Student: A methionine juts from a helix of this phage baseplate protein, and a 93-residue minibinder is modelled with two helices lying over the patch around it.

The target is: MVIGMCRKTGRTITGWDQFISRVTQVMTTYISARNKVRGFGSQLPATLSLNTNNATLALIQTYAMGAFMNPSNGLEDFEPSRVVAERTQNGTSVTFYGKWNGRVVDPFTIELPQAA

The starting design is: SNDEEDIKKLEEFLEEAKEFIKELILEFFELLEDEKDKERKREVLEEIVEELKEVLVLKVEKKGYTKKVEKSFKKNLKEMAKKLKKFIKELLQ

Folding the sequences together gives this model.
């Protein structure tokens, strides 16, 4: 069981909620390609200012997958098998498929709000 | 030393990674069906290969293998990336 801290309340959270908190933090923290080797975060925030077309969705899926595999992000408890990005009314949703701690889990979604 | 065993283990890992990346390429190729610019399609699909190549190097570097093992892995990874880019080129023909 992994123990962490909720960013909103400062209270200790565990298990799945801690994992989701870590994923959300990584996917919303920008790191440029130049700094990705040694840094926490992802290239996803840079894609959110682009027009959402299928090429942009493919890049979002690519960078989300890379963010899970980057060891600086501390997400090695999850083994991704598929990432699907879809345009929504309020931005982009990214759904992740895979195994968490060696067990297949239900797909889960992180919402990435688009700039207005 | 354990270098030879480590090299064999990483070759198996890399073969599994190659098949995984090929499946991603095929899935993303379908997503890009409506994109008419073939060069743009190639660039986007090759970004999968480059992004995942970079993170695979990071994973191996963090494991503390010897320089010999790391060099072998990076050579094999470069070869894999070349084959995957050839696969992308064939898909786009």
């Amino acid at each position: 069981m992994v123990i962490g801290m909720c960013r909103k309340t400062g209270r200790t959270i565990t298990g799945w909620d801690q994992f989701i908190s870590r994923v959300t933090q990584v996917m919303t923290t920008y790191i440029s390609a130049r700094n990705k080797v040694r840094g926490f975060g992802s290239q996803l925030p840079a894609t959110l200012s682009l027009n959402t077309n299928n090429a942009t969705l493919a890049l979002i899926q690519t960078y989300a997958m890379g963010a899970f595999m980057n060891p600086s992000n501390g997400l090695e408890d999850f083994e991704p098998s598929r990432v699907v990005a879809e345009r929504t009314q309020n931005g982009t949703s990214v759904t992740f498929y895979g195994k968490w701690n060696g067990r297949v889990v239900d797909p889960f979604t992180i919402e990435l709000p688009q700039a207005a | 030393s354990n270098d030879e065993e480590d090299i064999k283990k990483l070759e198996e890992f890399l073969e599994e990674a190659k098949e995984f990346i090929k499946e991603l390429i095929l899935e993303f190729f379908e997503l890009l069906e409506d994109e008419k610019d073939k060069e743009r399609k190639r660039e986007v699909l090759e970004e999968i290969v480059e992004e995942l190549k970079e993170v695979l190097v990071l994973k191996v570097e963090k494991k503390g293998y010897t320089k010999k093992v790391e060099k072998s892995f990076k050579k094999n990874l470069k070869e894999m990336a070349k084959k995957l880019k050839k696969f992308i080129k064939e898909l786009l023909q």

How should I read the comparisons between its variants?

Tutor: Every structure and every effect on binding here is predicted by computation, not measured. Each design is made from the best so far, the working design, and compared with it.

Student: Take F20E/I48Y. The binder's F20, on helix 1, rests against that methionine, target M65, and against S81. Its I48, on helix 2, touches target T62. What happens?

Tutor: Computed binding goes down sharply, and no reliable bound arrangement emerges. A charge beside methionine or a bulky ring against T62 could be responsible, but the pair doesn't separate them.

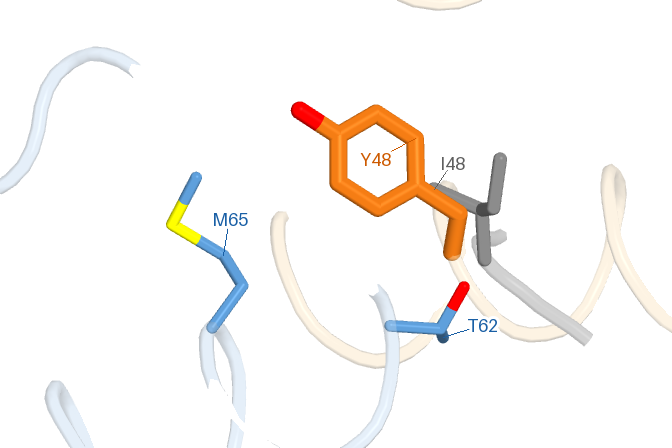
Binder mutation I48Y beside target T62 and M65, with the old side chain gray, the new one orange and target residues blue. In every panel, a dashed line is a polar contact in that particular model; the text counts only contacts that most of the models share.

Student: What about E54W/K59V? On binder helix 2, E54 forms a salt bridge with target K36, and K59 leans on target P71.

Tutor: This is expected to be a much weaker binder, with no dependable placement on the target. Tryptophan cannot keep the salt bridge and valine lacks lysine's reach, though either mutation's share is unknown.

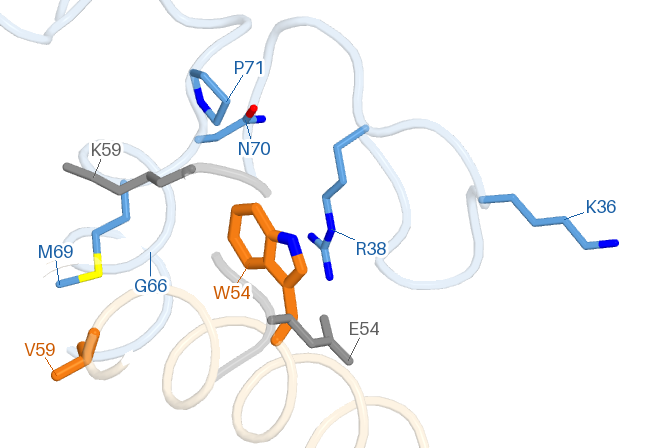
Binder mutations E54W/K59V near target K36, R38, M69 and P71.

Student: E27D shortens an acid on binder helix 1, where E27 lies against target R82 and pairs with its charge. What does one carbon change?

Tutor: Computed binding goes down. D27 holds no steady contact with the target, probably because the shorter side chain reaches the arginine less easily in this design.

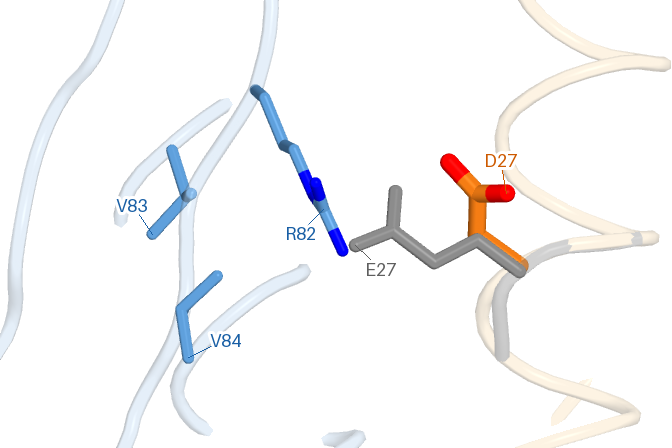
Binder mutation E27D beside target R82, V83 and V84.

Student: And F20L/E47V? F20 touches target M65 and S81, while E47, on binder helix 2, lies against target L59 and Y63 and hydrogen-bonds to the tyrosine.

Tutor: Computed binding falls a long way, and the complex is too uncertain for contacts to be read. Both side chains shrink and valine cannot make that hydrogen bond, but neither mutation can be singled out.

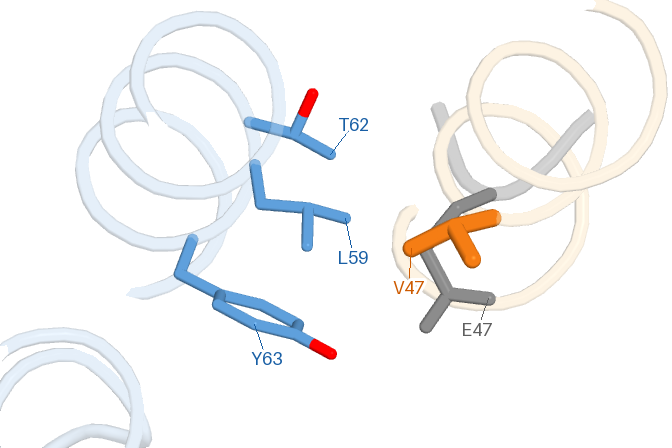
Binder mutation E47V beside target L59, T62 and Y63.

Student: How does E27D/F28N fare? E27 has its salt bridge to target R82, and its neighbor F28 sets a ring against target A58, Q61 and T62.

Tutor: It is expected to be a much stronger binder and becomes the working design. N28 still touches A58, and now hydrogen-bonds to that residue's backbone and to Q61 and T62. D27 makes the salt bridge with R82 here. Since E27D alone lowers computed binding, the gain seems to come from F28N, by itself or in concert with D27. A small amide plausibly satisfies polar groups that a phenyl ring only covers.

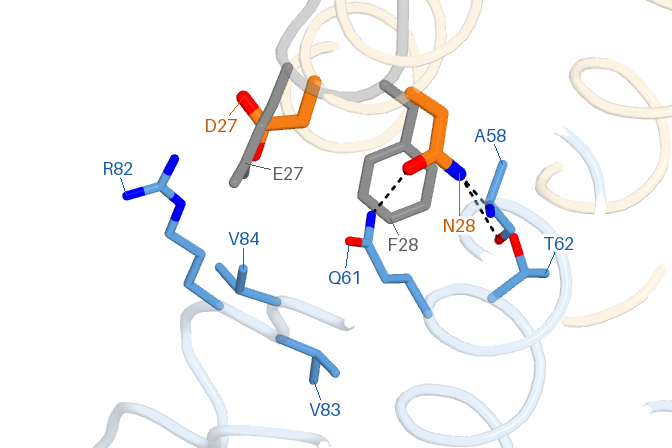
Binder mutations E27D/F28N with target A58, Q61, T62 and R82.

Student: T66S changes a binder loop residue that has no lasting contact with the target. What follows?

Tutor: Computed binding stays about level, so the mutation is not kept. S66 also stays clear of the target, which probably explains it. Elsewhere, binder E54 loses touch with target K36 at no evident cost.

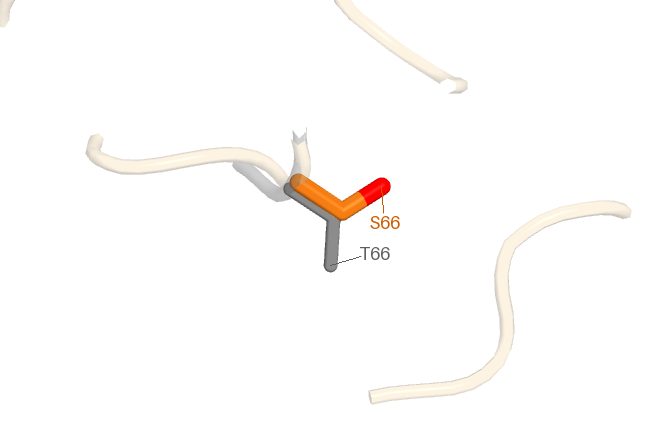
Binder mutation T66S, with no target residue near enough to draw.

Student: What of L32S? L32, on binder helix 1, covers target A55 and A58.

Tutor: There is a large drop in computed binding, and the binder no longer has a trustworthy position. The two alanines offer a low, nonpolar surface that leucine can reach and shield, whereas serine is probably too short and too polar.

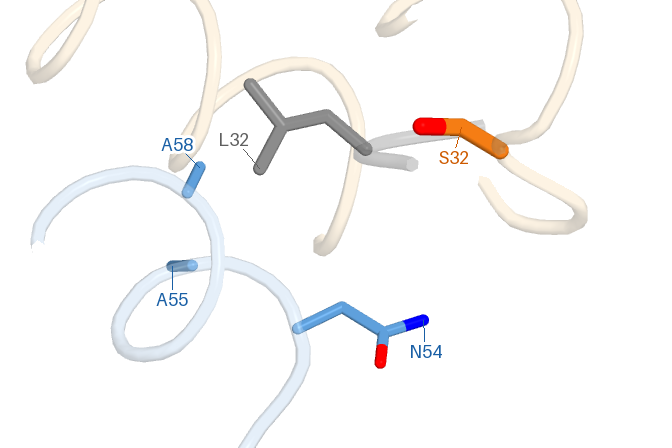
Binder mutation L32S, laid onto the earlier design's pose, beside target N54, A55 and A58.

Student: Then consider L32M/L52Y. L32 sits on those alanines, and L52, on binder helix 2, meets target M65 and M69.

Tutor: That is expected to be a weaker binder. Both new side chains keep their partners, and binder V44 and L58 gain contacts with target A58 and R38, respectively. However, binder D27 loses its salt bridge, and N28 loses its hydrogen bonds to target T62 and the A58 backbone. The longer side chains may nudge the binder off those polar contacts.

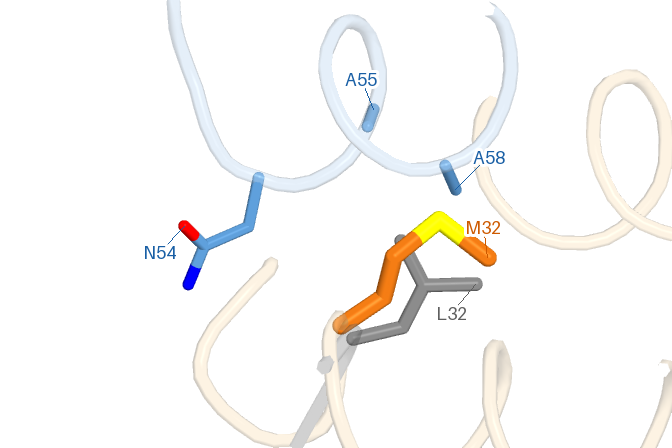
Binder mutation L32M beside target N54, A55 and A58.

Student: What does F20E do alone, replacing the ring that lies on target M65 and S81?

Tutor: Computed binding goes down. E20 finds no stable partner, while binder L56 picks up target M69 and binder E54 leaves target K36. Glutamate may suit this spot poorly, but the contacts don't establish that losing the ring is the cause.

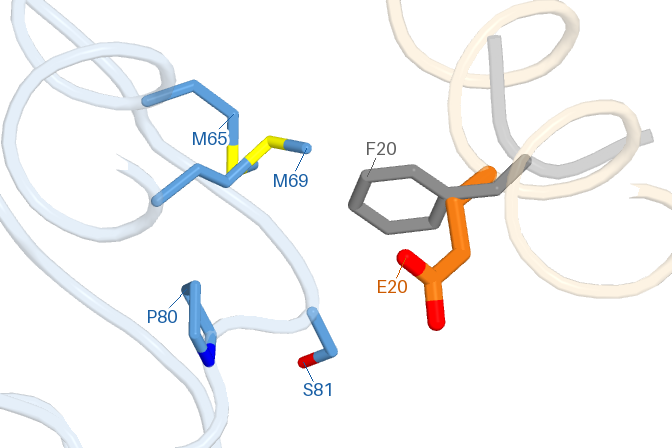
Binder mutation F20E near target M65, M69, P80 and S81.

Student: E47I/E51W replaces two acids on binder helix 2. E47 touches target L59 and hydrogen-bonds to Y63. E51 lies against target T62, Y63 and G66, with a salt bridge to K36 and a hydrogen bond to Q43. What is the result?

Tutor: Computed binding goes down steeply. I47 still touches L59 and Y63, and W51 meets target K36, V37, Q43 and Y63, but the acids' polar bonds are gone. Binder N28 also loses its bonds to target T62 and the A58 backbone. New contacts, including a salt bridge from binder E61 to target R38, don't compensate. Nonpolar bulk seems a poor substitute for that polar network.

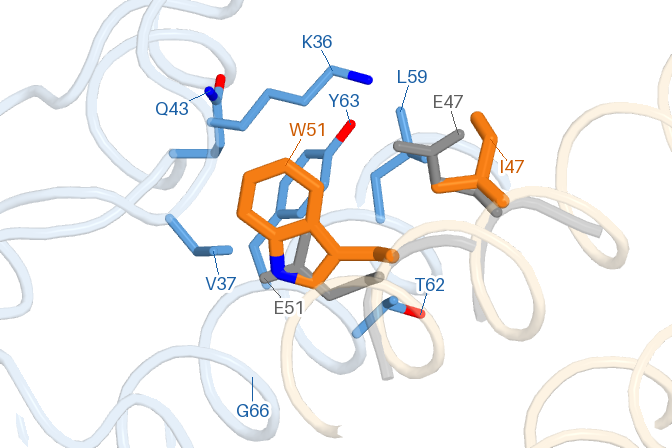
Binder mutations E47I/E51W with target K36, V37, Q43, L59 and Y63.

Student: And I48V, which trims a carbon from the binder side chain resting on target T62?

Tutor: Computed binding goes up, so the working design now carries E27D/F28N/I48V. V48 still touches T62, and binder L56 gains a contact with target M69. Valine may let the helices settle together more comfortably, although the contacts alone don't show why it helps.

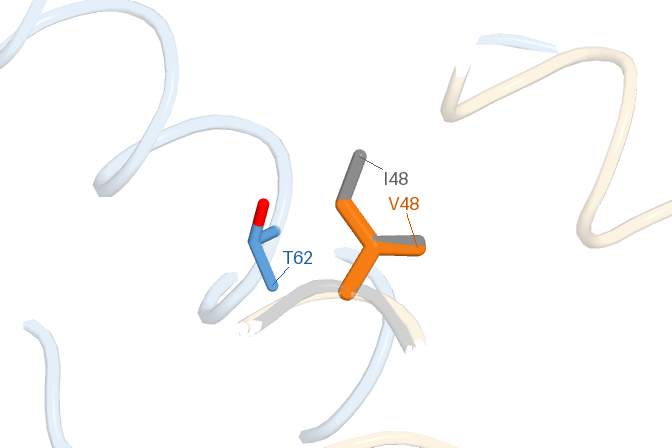
Binder mutation I48V beside target T62.

Student: In this working design, binder L52 rests on target M65. What does L52D do?

Tutor: A far weaker binder is expected. D52 has no consistent contact, the binder shifts, and its V55 and K59 come away from target G66 and P71, respectively. A short, charged side chain prefers water to a methionine surface, which probably unseats this part of helix 2.

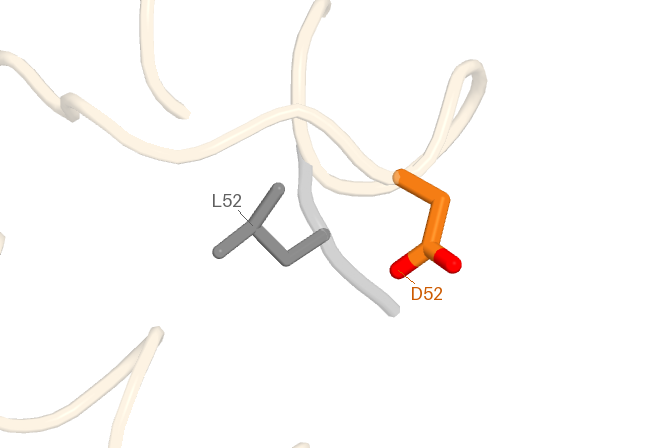
Binder mutation L52D, with the old binder laid onto the new pose and no target residue near enough to draw.

Student: V55E puts an acid one turn farther along, where binder V55 touches target G66 and M69. How does that compare?

Tutor: Computed binding is about unchanged, and valine stays. E55 keeps both partners and adds target N70, while binder K59 loses target P71. Glutamate can perhaps lay its carbon stem on the target and leave its charge in water.

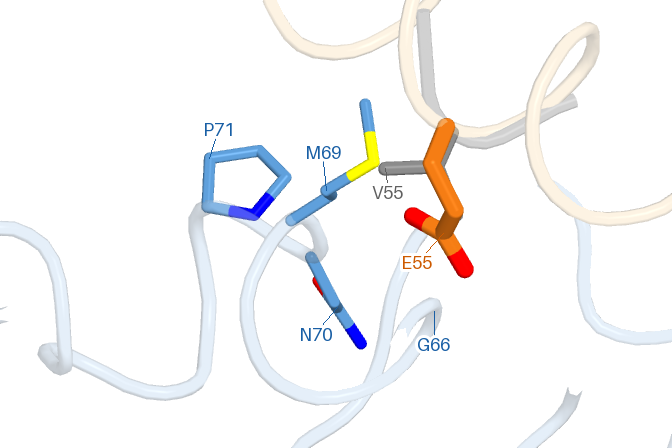
Binder mutation V55E beside target G66, M69, N70 and P71.

Student: And V55I, at that same spot over target G66 and M69?

Tutor: It is expected to bind about as well as the working design, which is retained. I55 touches target M69 and N70. Binder E54 gains a salt bridge with target K36, and binder L56 loses M69. Position 55 appears to accept quite different side chains.

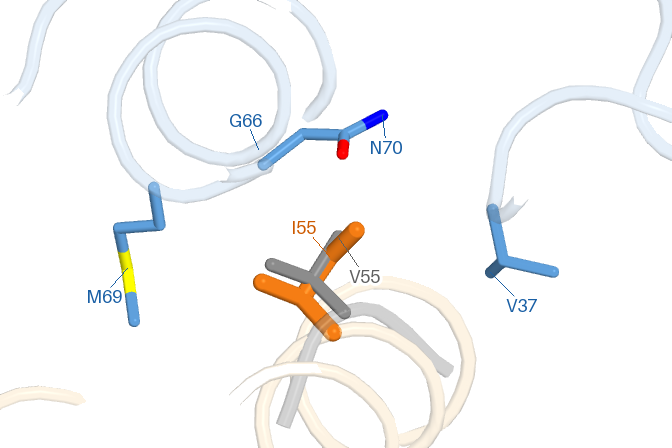
Binder mutation V55I near target V37, G66, M69 and N70.

Student: What about F20D/K62I? F20 lies on target M65 and S81, and K62, late in binder helix 2, touches target P71.

Tutor: Computed binding holds roughly steady, and neither mutation is adopted. I62 keeps the proline contact, while D20 has no regular partner. So the ring can be spared in this setting, though I62 might mask a cost. The contacts don't explain the contrast with F20E.

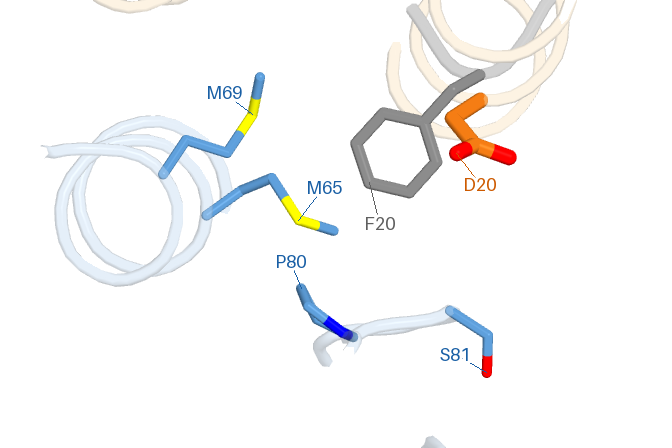
Binder mutation F20D near target M65, M69, P80 and S81.

Student: F20K/E47T replaces that same ring, along with the binder glutamate that touches target L59 and hydrogen-bonds to Y63. Where does it land?

Tutor: About even in computed binding, so the working design stands. K20 hydrogen-bonds to the backbone of target P80, and T47 touches L59 and Y63 without the hydrogen bond. Among other shifts, binder E54 pairs with target K36 and binder V44 leaves L59. The bond to Y63 looks dispensable here, or else the gains offset its loss.

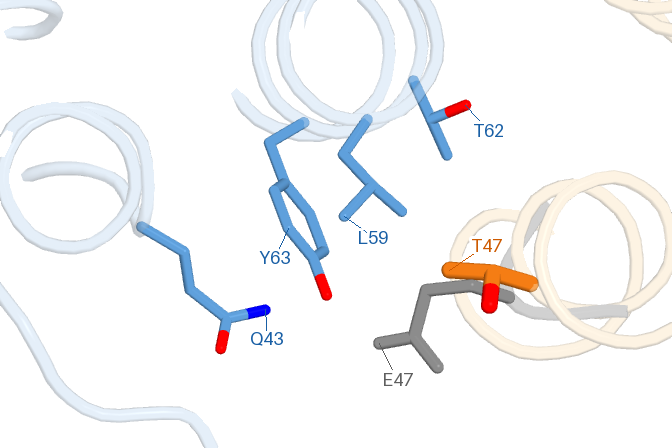
Binder mutation E47T near target Q43, L59, T62 and Y63.

Student: Suppose the ring on target M65 and S81 gives way to a small nonpolar group, with F20V?

Tutor: Computed binding hardly moves, and F20 is retained. V20 touches only M65. Binder L24 gains target Q61, while binder V55 and K59 lose target G66 and P71. This suggests again that position 20 need not be aromatic.

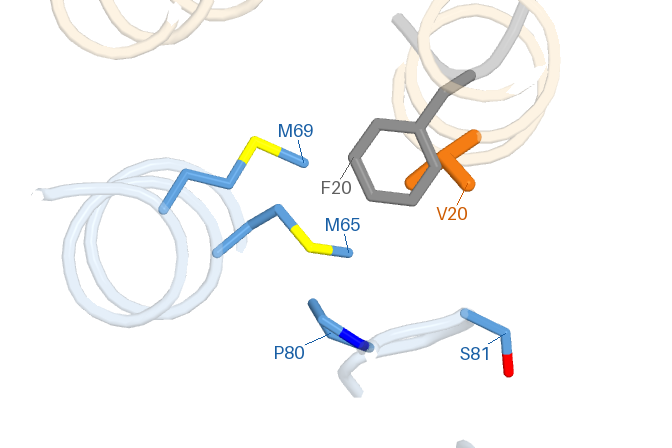
Binder mutation F20V near target M65, M69, P80 and S81.

Student: How about L31F/K59E? On binder helix 1, L31 nestles against target N54, L57 and A58, with a backbone hydrogen bond to N54. Binder K59 lies on target P71.

Tutor: This design is expected to be a much weaker binder. F31 keeps the leucine's contacts, while E59 only grazes target M69 and P71. The ring may crowd its site or the reversed charge may be unfavorable, but the contacts don't decide between them.

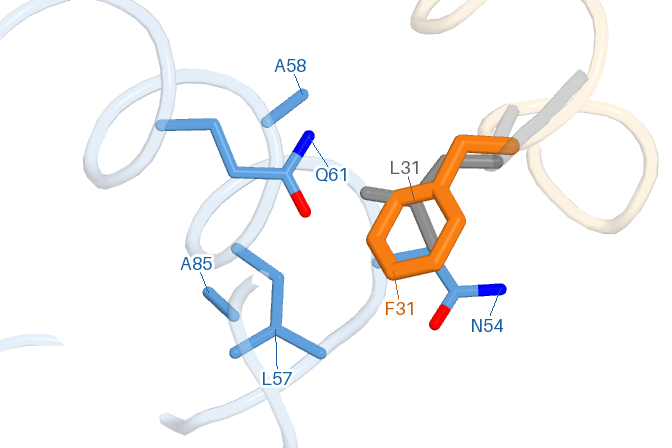
Binder mutation L31F beside target N54, L57, A58 and Q61.

Student: And F20W/L24H? Both old residues sit on binder helix 1 against target M65, and F20 also meets target S81.

Tutor: Computed binding goes down by a wide margin. W20 keeps both partners, and H24 touches target Q61, T62 and M65, hydrogen-bonding to T62. Meanwhile binder E51 loses its bond to target Q43, and binder K59 leaves target P71. The larger rings may lever helix 2 out of place, so a new hydrogen bond is no assurance of a gain.

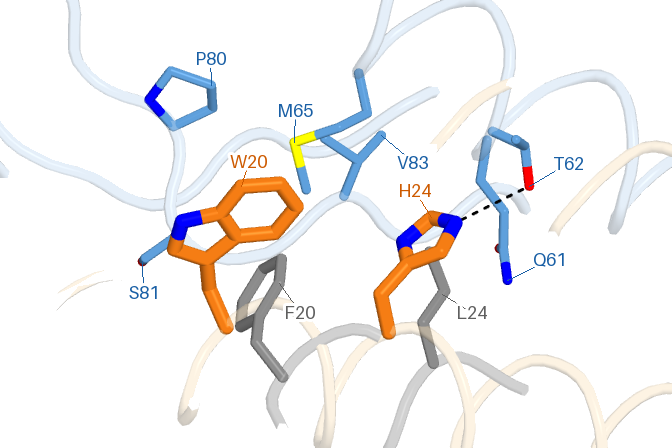
Binder mutations F20W/L24H, with the old binder laid onto the new pose, near target Q61, T62, M65 and S81.

Student: Which design comes out best overall?

Tutor: The one carrying E27D/F28N/I48V. It is expected to be a much stronger binder than the starting design, and its interface is predicted with confidence.

Its sequence is: SNDEEDIKKLEEFLEEAKEFIKELILDNFELLEDEKDKERKREVLEEVVEELKEVLVLKVEKKGYTKKVEKSFKKNLKEMAKKLKKFIKELLQ

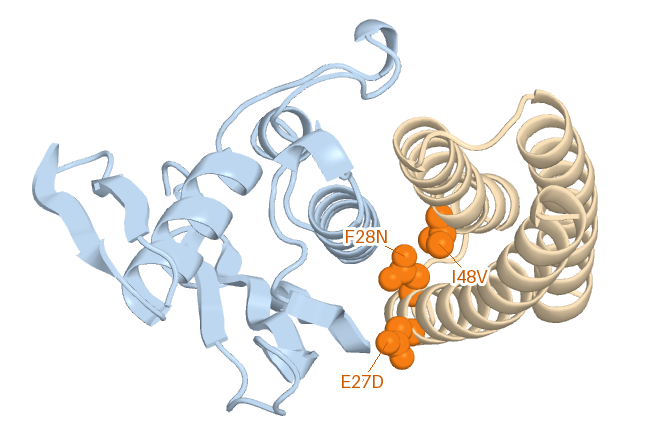
The whole final complex, with the target pale blue, the binder pale orange and the side chains that differ from the start as orange spheres.

Student: So what does this target want from a binder?

Tutor: The predictions favor a close fit of two helices, with small side chains facing target T62. At binder position 28 they prefer asparagine, bonding to target A58, Q61 and T62, together with D27 paired to target R82. At position 48 they prefer valine to isoleucine.

Around that center they favor nonpolar cover, most clearly binder L32 on target A55 and binder L52 on target M65. Binder L24, L31 and E51, which bonds to target Q43, also look worth keeping, though that evidence comes from paired mutations. Binder positions 20 and 55 allow more variety, with F20E a caution.

The predictions argue against short polar or charged side chains at binder positions 32 and 52, and against shortening E27 while F28 remains. They also discourage added bulk at the interface: every design that introduces a larger aromatic side chain loses computed binding, although each has a second mutation that may share the blame.